Our target is a phytanoyl-CoA dioxygenase from Pseudomonadota, possibly a single domain of it. The site runs along a helical stretch near its C-terminus and onto neighbouring helices and loops.

Here is the target: MAKILSNEQLRRYRDDGFVHPVPALSPDEAARYRRRFEDYERQNGGWYELSKGQKLYLLQTWMAELCSHAGILDAVEDVLGPDLMVWGTSLFVKDSGDEAFVSWHQDSTYWGLSRPDVVTAWVALSPATRLSGCMKMIPGSHARDQLPHRDTFEKKNLLTRGQEIAVAVDDSEAAFLELEPGQFSLHHLLAVHASDPNRSDDRRIGVAIRYVAPHVQQVYAEGDSAWLVRGEDRFGHFIRETPPKADMDQAALKEHARILQVRQGVLYKDARSKPAHP

And here is our first parent sequence, a 93-residue minibinder: DDLDDALDEAYRAYQRVLENGGDDGTREQMDELFEAFMRVAEALGVNDRTRRGLEFYYRRYNEERDAGEDDDAIALYAAVMMMDIVLDALHDQ

In silico complex, binder last:
């Protein structure tokens, strides 16, 4: 089976914690997915940047198509191996001229997972440039555990409490993950990243897809689920999800709420207790 | 403390909406949920975007309910999206 990533790209992912750009969609495909997203946005009452749409692939057929796209899966397979599950999705949108930014941080995506064998594919549906506020990352930062964060509550920061890493981050080390529509990046769960305001004439629209290897398990709750999109699940740690038959199907909405209750319970418990660190 | 109390109230209100599944009690439960989420947002001291997002989905729910849409499905959608906003405020990705 042909691989998409070169040996150099695989080395970069291992050493830096990310790799970009990786082509997956033609410009026409990317434009069609952008239209599907914007249609979803209009039909469902507008999309605010703060609502990231967890597991939207369970409600929207275009998102399920994107999550299972062979060009993306081939690259993810090069990093995680032949057995792949979709564990989550998020939408990241910055409107043109929005002064909002994201400070340097690591994601809190280590929520009850037994291992950090999670890869995020960030798919550009619009130009992701330095001017439009593409992601920037610190090479090698994934090789450390979660760093301390502090809340600044700065109103323009898209991280809601203005979270930022409490220790100095050397901006001069940053790599800017520029992507043309239809390209994507891969990054490790622990990569330190940020983004600047969108000063361009277009929206910056990205779909983050979180892939997990089946040997990973949720240790804080029973009944977590994921969607097997390639290969086999020989471990049975996740209940199998099924993509929707139609957009916003009534049965899918009820199933989505039931599925998210498990993960939301884990996140709620974590936020409530903020456990003492070892 | 105030945040812990607000979180407890919001989570219980959220569970009631999920369990109810859109029957006649759902309107009252959605009102309680929205108020509880707004108290969480206040206790966190979050930016206006979080408040506007919560208000948007609550208004969307009320508009669709008033237009005769399926209460069960629209209540679940709105509740999940508001919870997503609150959890992003607590953890952010």
């Amino acid at each position: 089976m042909a691989k998409i990533l070169s040996n150099e790209q695989l080395r970069r992912y291992r050493d830096d914690g990310f790799v970009h750009p990786v082509p997956a969609l033609s410009p026409d495909e990317a434009a069609r997915y952008r239209r599907r997203f914007e249609d979803y946005e209009r039909q469902n009452g507008g999309w605010y940047e703060l609502s990231k749409g967890q597991k939207l692939y369970l409600l929207q057929t275009w998102m399920a198509e994107l999550c299972s796209h062979a060009g993306i899966l081939d690259a993810v397979e090069d990093v995680l191996g032949p057995d792949l599950m979709v564990w989550g999705t998020s939408l990241f949108v910055k409107d043109s001229g929005d002064e909002a930014f994201v400070s340097w941080h690591q994601d809190s995506t280590y929520w009850g997972l037994s291992r950090p064998d999670v890869v995020t594919a960030w798919v550009a549906l619009s130009p992701a440039t330095r001017l439009s506020g593409c992601m920037k990352m610190i090479p090698g930062s994934h090789a450390r555990d979660q760093l301390p964060h502090r809340d600044t509550f700065e109103k323009k920061n898209l991280l809601t409490r203005g979270q930022e890493i409490a220790v100095a981050v050397d901006d001069s080390e940053a790599a800017f993950l520029e992507l043309e529509p239809g390209q994507f990046s891969l990054h490790h769960l622990l990569a330190v990243h940020a983004s600047d305001p969108n000063r361009s004439d277009d929206r910056r629209i990205g779909v983050a897809i979180r892939y997990v290897a089946p040997h990973v398990q949720q240790v804080y709750a029973e009944g977590d689920s994921a969607w097997l999109v390639r290969g086999e699940d020989r471990f049975g740690h996740f209940i199998r999800e099924t993509p929707p038959k139609a957009d916003m199907d009534q049965a899918a909405l009820k199933e989505h709420a039931r599925i998210l209750q498990v993960r939301q319970g884990v996140l709620y418990k974590d936020a409530r207790s903020k456990p003492a660190h070892p | 403390d105030d945040l812990d109390d607000a979180l407890d109230e919001a989570y219980r209100a959220y569970q009631r909406v999920l369990e109810n599944g859109g029957d006649d009690g759902t309107r009252e439960q959605m009102d309680e949920l929205f108020e509880a989420f707004m108290r969480v947002a206040e206790a966190l001291g979050v930016n206006d975007r979080t408040r506007r997002g919560l208000e948007f989905y609550y208004r969307r729910y009320n508009e669709e309910r008033d237009a005769g849409e399926d209460d069960d499905a629209i209540a679940l959608y709105a509740a999940v999206m508001m919870m997503d906003i609150v959890l992003d405020a607590l953890h952010d990705q």

Every verdict on binding comes from assessing a predicted interface, so structures and outcomes alike are computed, not measured.

We begin with Leu18Gly, Arg60Ile and Ile85Met in the binder. The original residues rest against target Gln261, hydrogen-bond to the backbone of target Asn44, and touch target Ser51, respectively. The prediction is a large regression from the parent sequence. No reliable pose emerges, so contacts cannot tell us why.

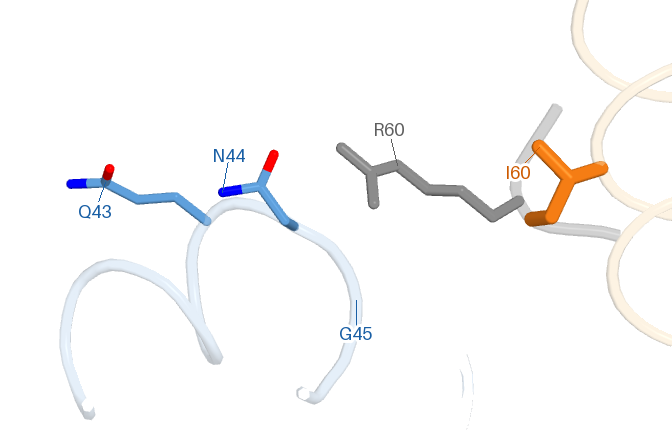
Arg60Ile beside target Gln43, Asn44 and Gly45, with the old side chain gray, the new one orange and the target blue. Each close-up shows one of several predicted models, with close polar atoms joined by dashes; a bond that most other predictions lack is treated as absent in the text.

Next come Leu7Ile, Val80Ile and Asp92Val. Leu7 lies against target Tyr268, Val80 meets target Ala257, and Asp92 forms a salt bridge with target Lys52. If these mutations are made, the binder is expected to bind far worse. Its placement is again uncertain, and we cannot single out a culprit.

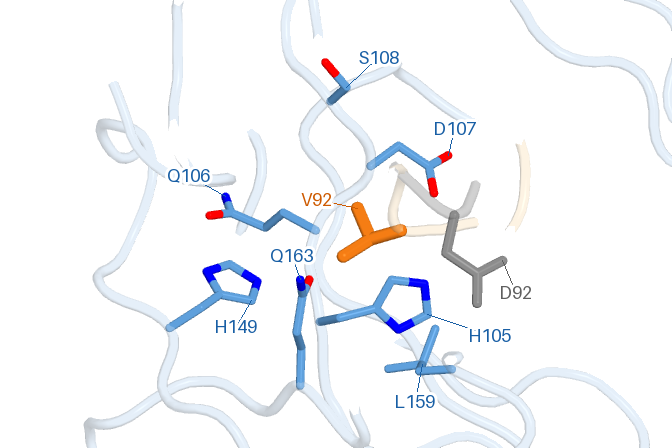
Asp92Val, with target residues including Leu159 and Gln163.

Now take Asn47Ser, Tyr77Val and Leu87Tyr. Asn47 touches target Lys155, Tyr77 nestles among target Leu59, Met248 and Leu253, and Leu87 sits against target Gln264, Leu267 and Tyr268. Grafting these onto the parent sequence greatly loosens its predicted grip. There is no trustworthy pose, but resizing two side chains on largely hydrophobic patches may spoil the fit.

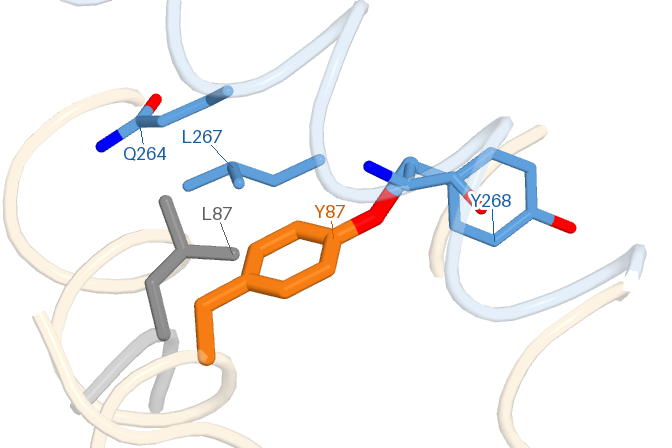
Leu87Tyr beside target Gln264, Leu267 and Tyr268.

The next step is Leu7Tyr alone, changing the leucine on target Tyr268. Carrying it, the design is predicted to bind about as well as its parent sequence, which we keep. The tyrosine still meets Tyr268 and reaches target Ala271, but a backbone hydrogen bond goes, perhaps an even trade.

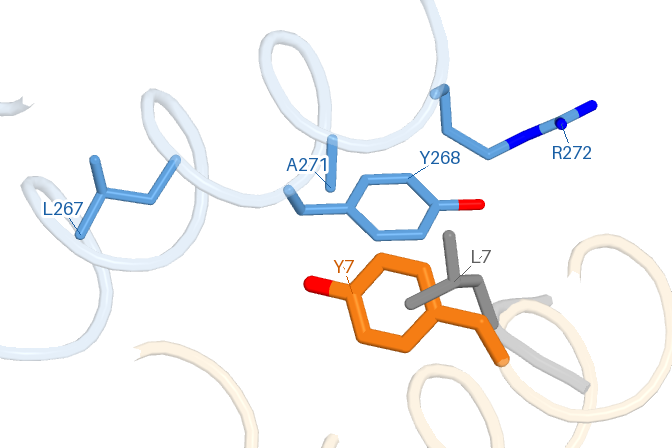
Leu7Tyr with target Leu267, Tyr268, Ala271 and Arg272.

Met83Pro replaces a residue in the binder's fourth helix that leans on target Gln264. In the calculation, it underperforms the parent sequence. Proline only grazes Gln264, and the pose shifts. Lacking a backbone amide hydrogen, it probably distorts the helix.

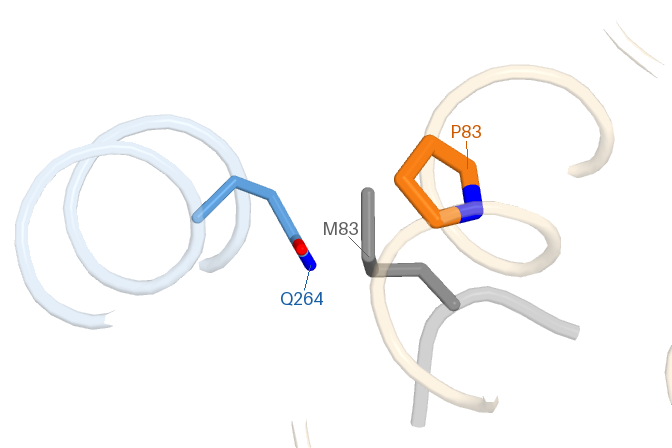
Met83Pro beside target Gln264.

Consider Tyr14Phe, Asp72Pro and Ala73Asn. Tyr14 hydrogen-bonds to target Gln264, Asp72 pairs with target Lys254, and Ala73 brushes target Gln250 and Leu253. The computed result is a regression. Asn73 reaches Lys254, but the hydrogen bond and salt bridge both vanish, which plausibly outweighs that gain.

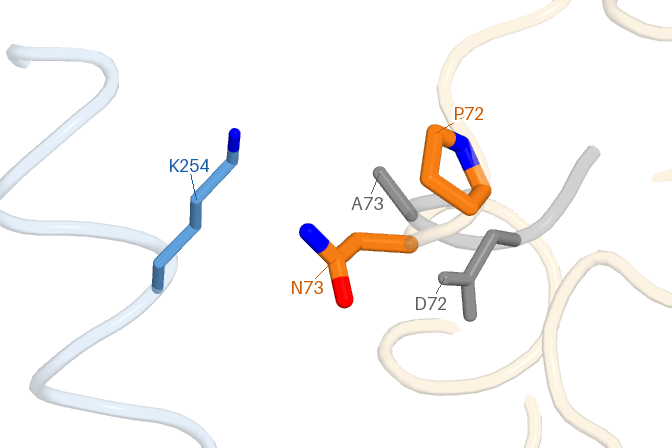
Ala73Asn and Asp72Pro near target Lys254, with the old binder laid onto the new pose.

We turn to Arg60Tyr, Leu76Phe and Met83Trp, whose original residues contact target Asn44, Lys254 and Gln264, respectively. If we make them, predicted binding gets worse. In a shifted pose, Phe76 finds target Ala257 and Gln261, and Trp83 adds target Tyr268, but Tyr60 has no lasting partner. The bulky rings may displace the binder's first helix, which loses contacts.

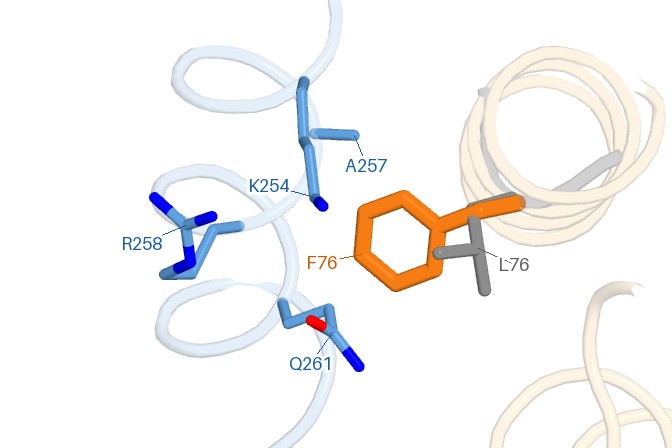
Leu76Phe with target Lys254, Ala257, Arg258 and Gln261, the old binder overlaid on the new pose.

At the binder's C-terminus we have His91Leu, Asp92Ser and Gln93Tyr. His91 hydrogen-bonds to target Leu267 and Asp270, Asp92 pairs with target Lys52, and Gln93 hardly makes contact. Grafting them on improves the modelled grip, giving us a new parent sequence. Leu91 lies against target Leu267 and Ala271, while Ser92 and Tyr93 only skim the surface. Leucine may suit that nonpolar patch better than histidine, though the credit belongs to the whole set.

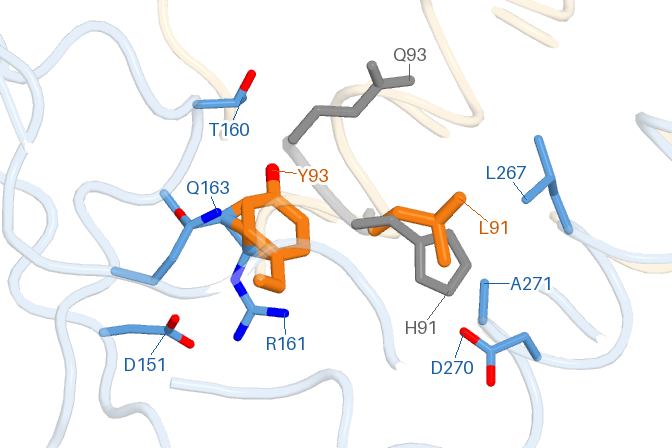
His91Leu and Gln93Tyr, with target residues including Gln163, Leu267 and Ala271.

Then come Leu7Trp, Leu18Asn and Asp72Gln, at positions touching target Tyr268, Gln261 and Lys254, respectively. Carrying these, the design is predicted to be a far weaker binder. Trp7 keeps Tyr268 but loses target Arg272, Asn18 hydrogen-bonds to Gln261, and Gln72 lets go. Losing the salt bridge and a nonpolar side chain at 18 could both matter.

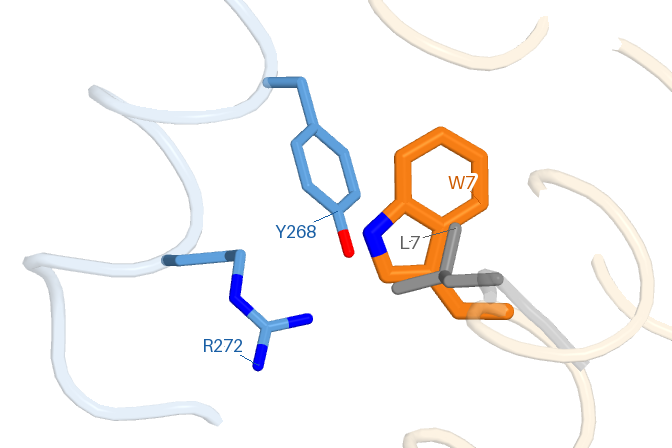
Leu7Trp beside target Tyr268 and Arg272.

Our next step combines Asp8Tyr, Gly53Arg and Tyr93Asp. Asp8 pairs with target Arg272, Gly53 has no steady partner, and Tyr93 grazes target Gln163. The set roughly matches the parent sequence in the prediction and is left behind. The pose shifts, Arg53 meets target Glu49 and Ser51, and Asp93 pairs with target Arg210, perhaps offsetting the salt bridge lost at position 8.

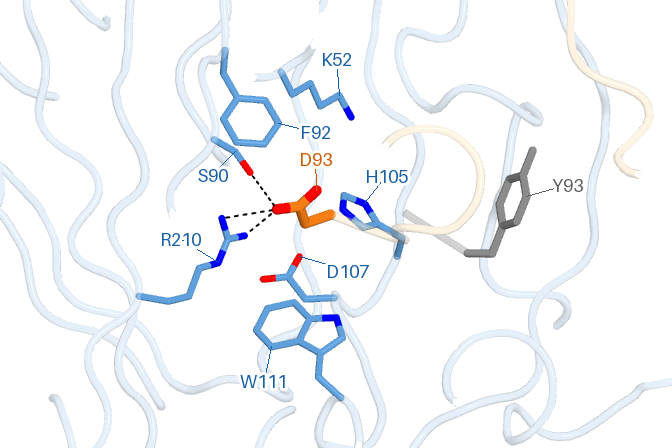
Tyr93Asp with target Ser90, His105, Asp107 and Arg210, the old binder laid onto the new pose.

Now look at Asp1Ser, Ile85Ala and Leu90Gln. Asp1 hydrogen-bonds to target His277, Ile85 currently has no stable contact, and Leu90 rests on target Ala271. We get a predicted regression. Ser1 disengages, Ala85 brushes target Thr160, and Gln90 moves to target Tyr110 and Trp111 as the pose changes. Giving up the nonpolar contact on Ala271 may contribute.

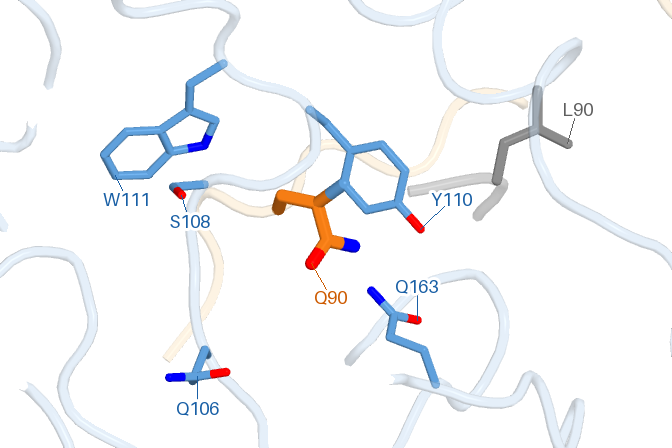
Leu90Gln near target Tyr110 and Trp111, with the old binder superimposed on the new pose.

With Leu3Asp, Leu91Lys and Tyr93Pro, we change two residues that scarcely reach the target, plus Leu91 on target Leu267 and Ala271. If these are made, the design is expected to bind worse. Asp3 holds nothing, Pro93 touches target His149, and Lys91 gains a backbone hydrogen bond to target Arg161 but loses Ala271. A charge probably suits that patch poorly.

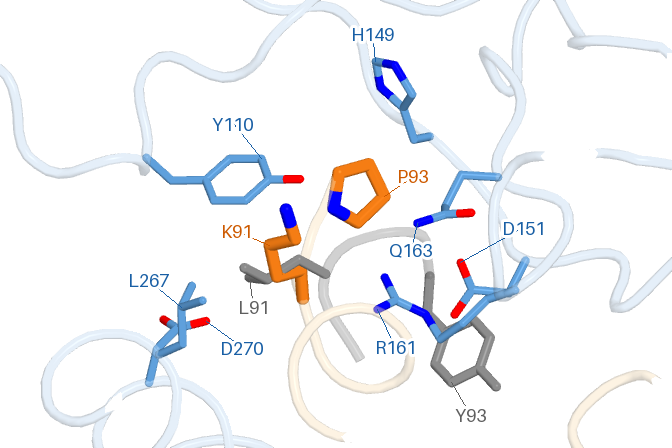
Leu91Lys and Tyr93Pro, with target residues including His149, Arg161 and Leu267.

Leu18Phe changes only the first-helix leucine lying on target Gln261. Grafting it on improves the predicted grip, and we carry it forward. The ring keeps Gln261 and extends to target Ala257, so it likely helps by covering more of that helix.

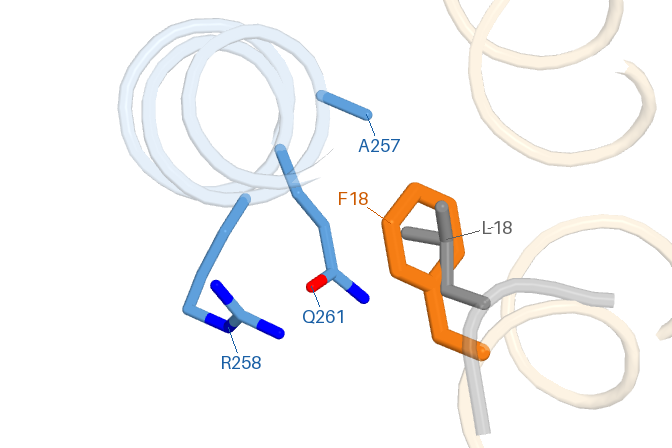
Leu18Phe beside target Ala257, Arg258 and Gln261.

On that background come Val46Ala, Met81Gln and Asp84Gln. Val46 skims target Thr160, Met81 lightly touches target Ser51, His256 and Leu260, and Asp84 sits against target Gln54. This set outperforms the parent sequence in the calculation and is kept. Ala46 has no steady contact, while Gln81 hydrogen-bonds to Ser51 and Gln84 to target Gln264. Long, neutral amides seem to suit these polar partners, although neither was tested alone.

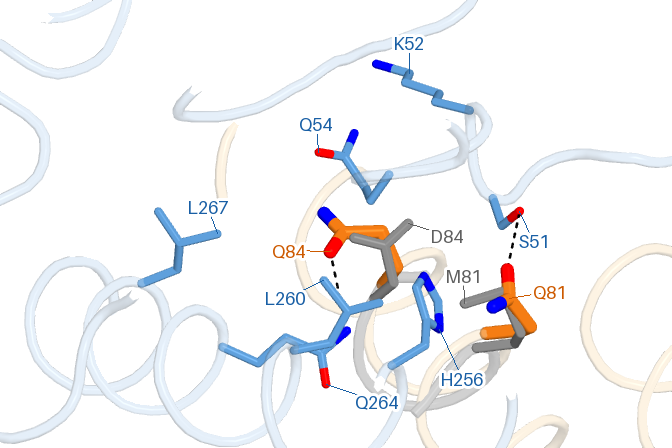
Asp84Gln and Met81Gln, with target residues including Ser51, Gln54 and Gln264.

The best design therefore carries Leu18Phe, Val46Ala, Met81Gln, Asp84Gln, His91Leu, Asp92Ser and Gln93Tyr. Its interface is confidently modelled, and its predicted binding is far better than at the start.

Here is its sequence: DDLDDALDEAYRAYQRVFENGGDDGTREQMDELFEAFMRVAEALGANDRTRRGLEFYYRRYNEERDAGEDDDAIALYAAVQMMQIVLDALLSY

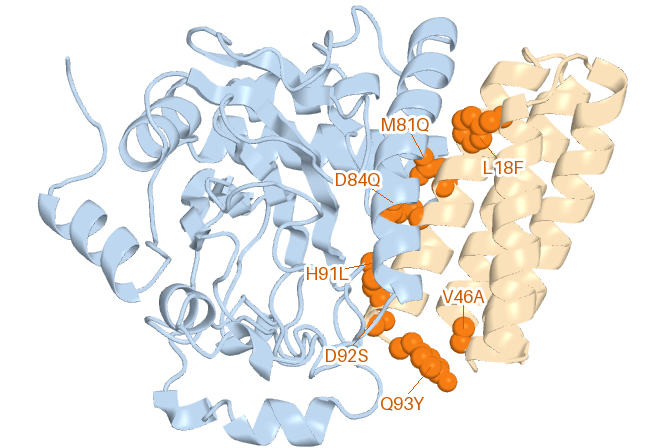
The whole final complex, with the target pale blue, the binder pale orange and side chains that differ from the start as orange spheres.

So what does this target want? The predictions favor nonpolar and aromatic side chains along its helical stretch: binder Tyr77 on target Leu253, Val80 and Phe18 around target Ala257, Leu7, Tyr11, Met83 and Leu87 around target Tyr268, and Leu90 and Leu91 on target Ala271. Only Phe18 is shown to help in isolation.

Around that core, they favor hydrogen-bonding side chains at binder positions 14, 60, 81 and 84, and acidic ones facing target Lys254 and Arg272. They disfavor proline within the fourth helix and, judging from combined mutations, small or polar residues at 18, polar or charged ones at 90 and 91, and removal of the acid at 72.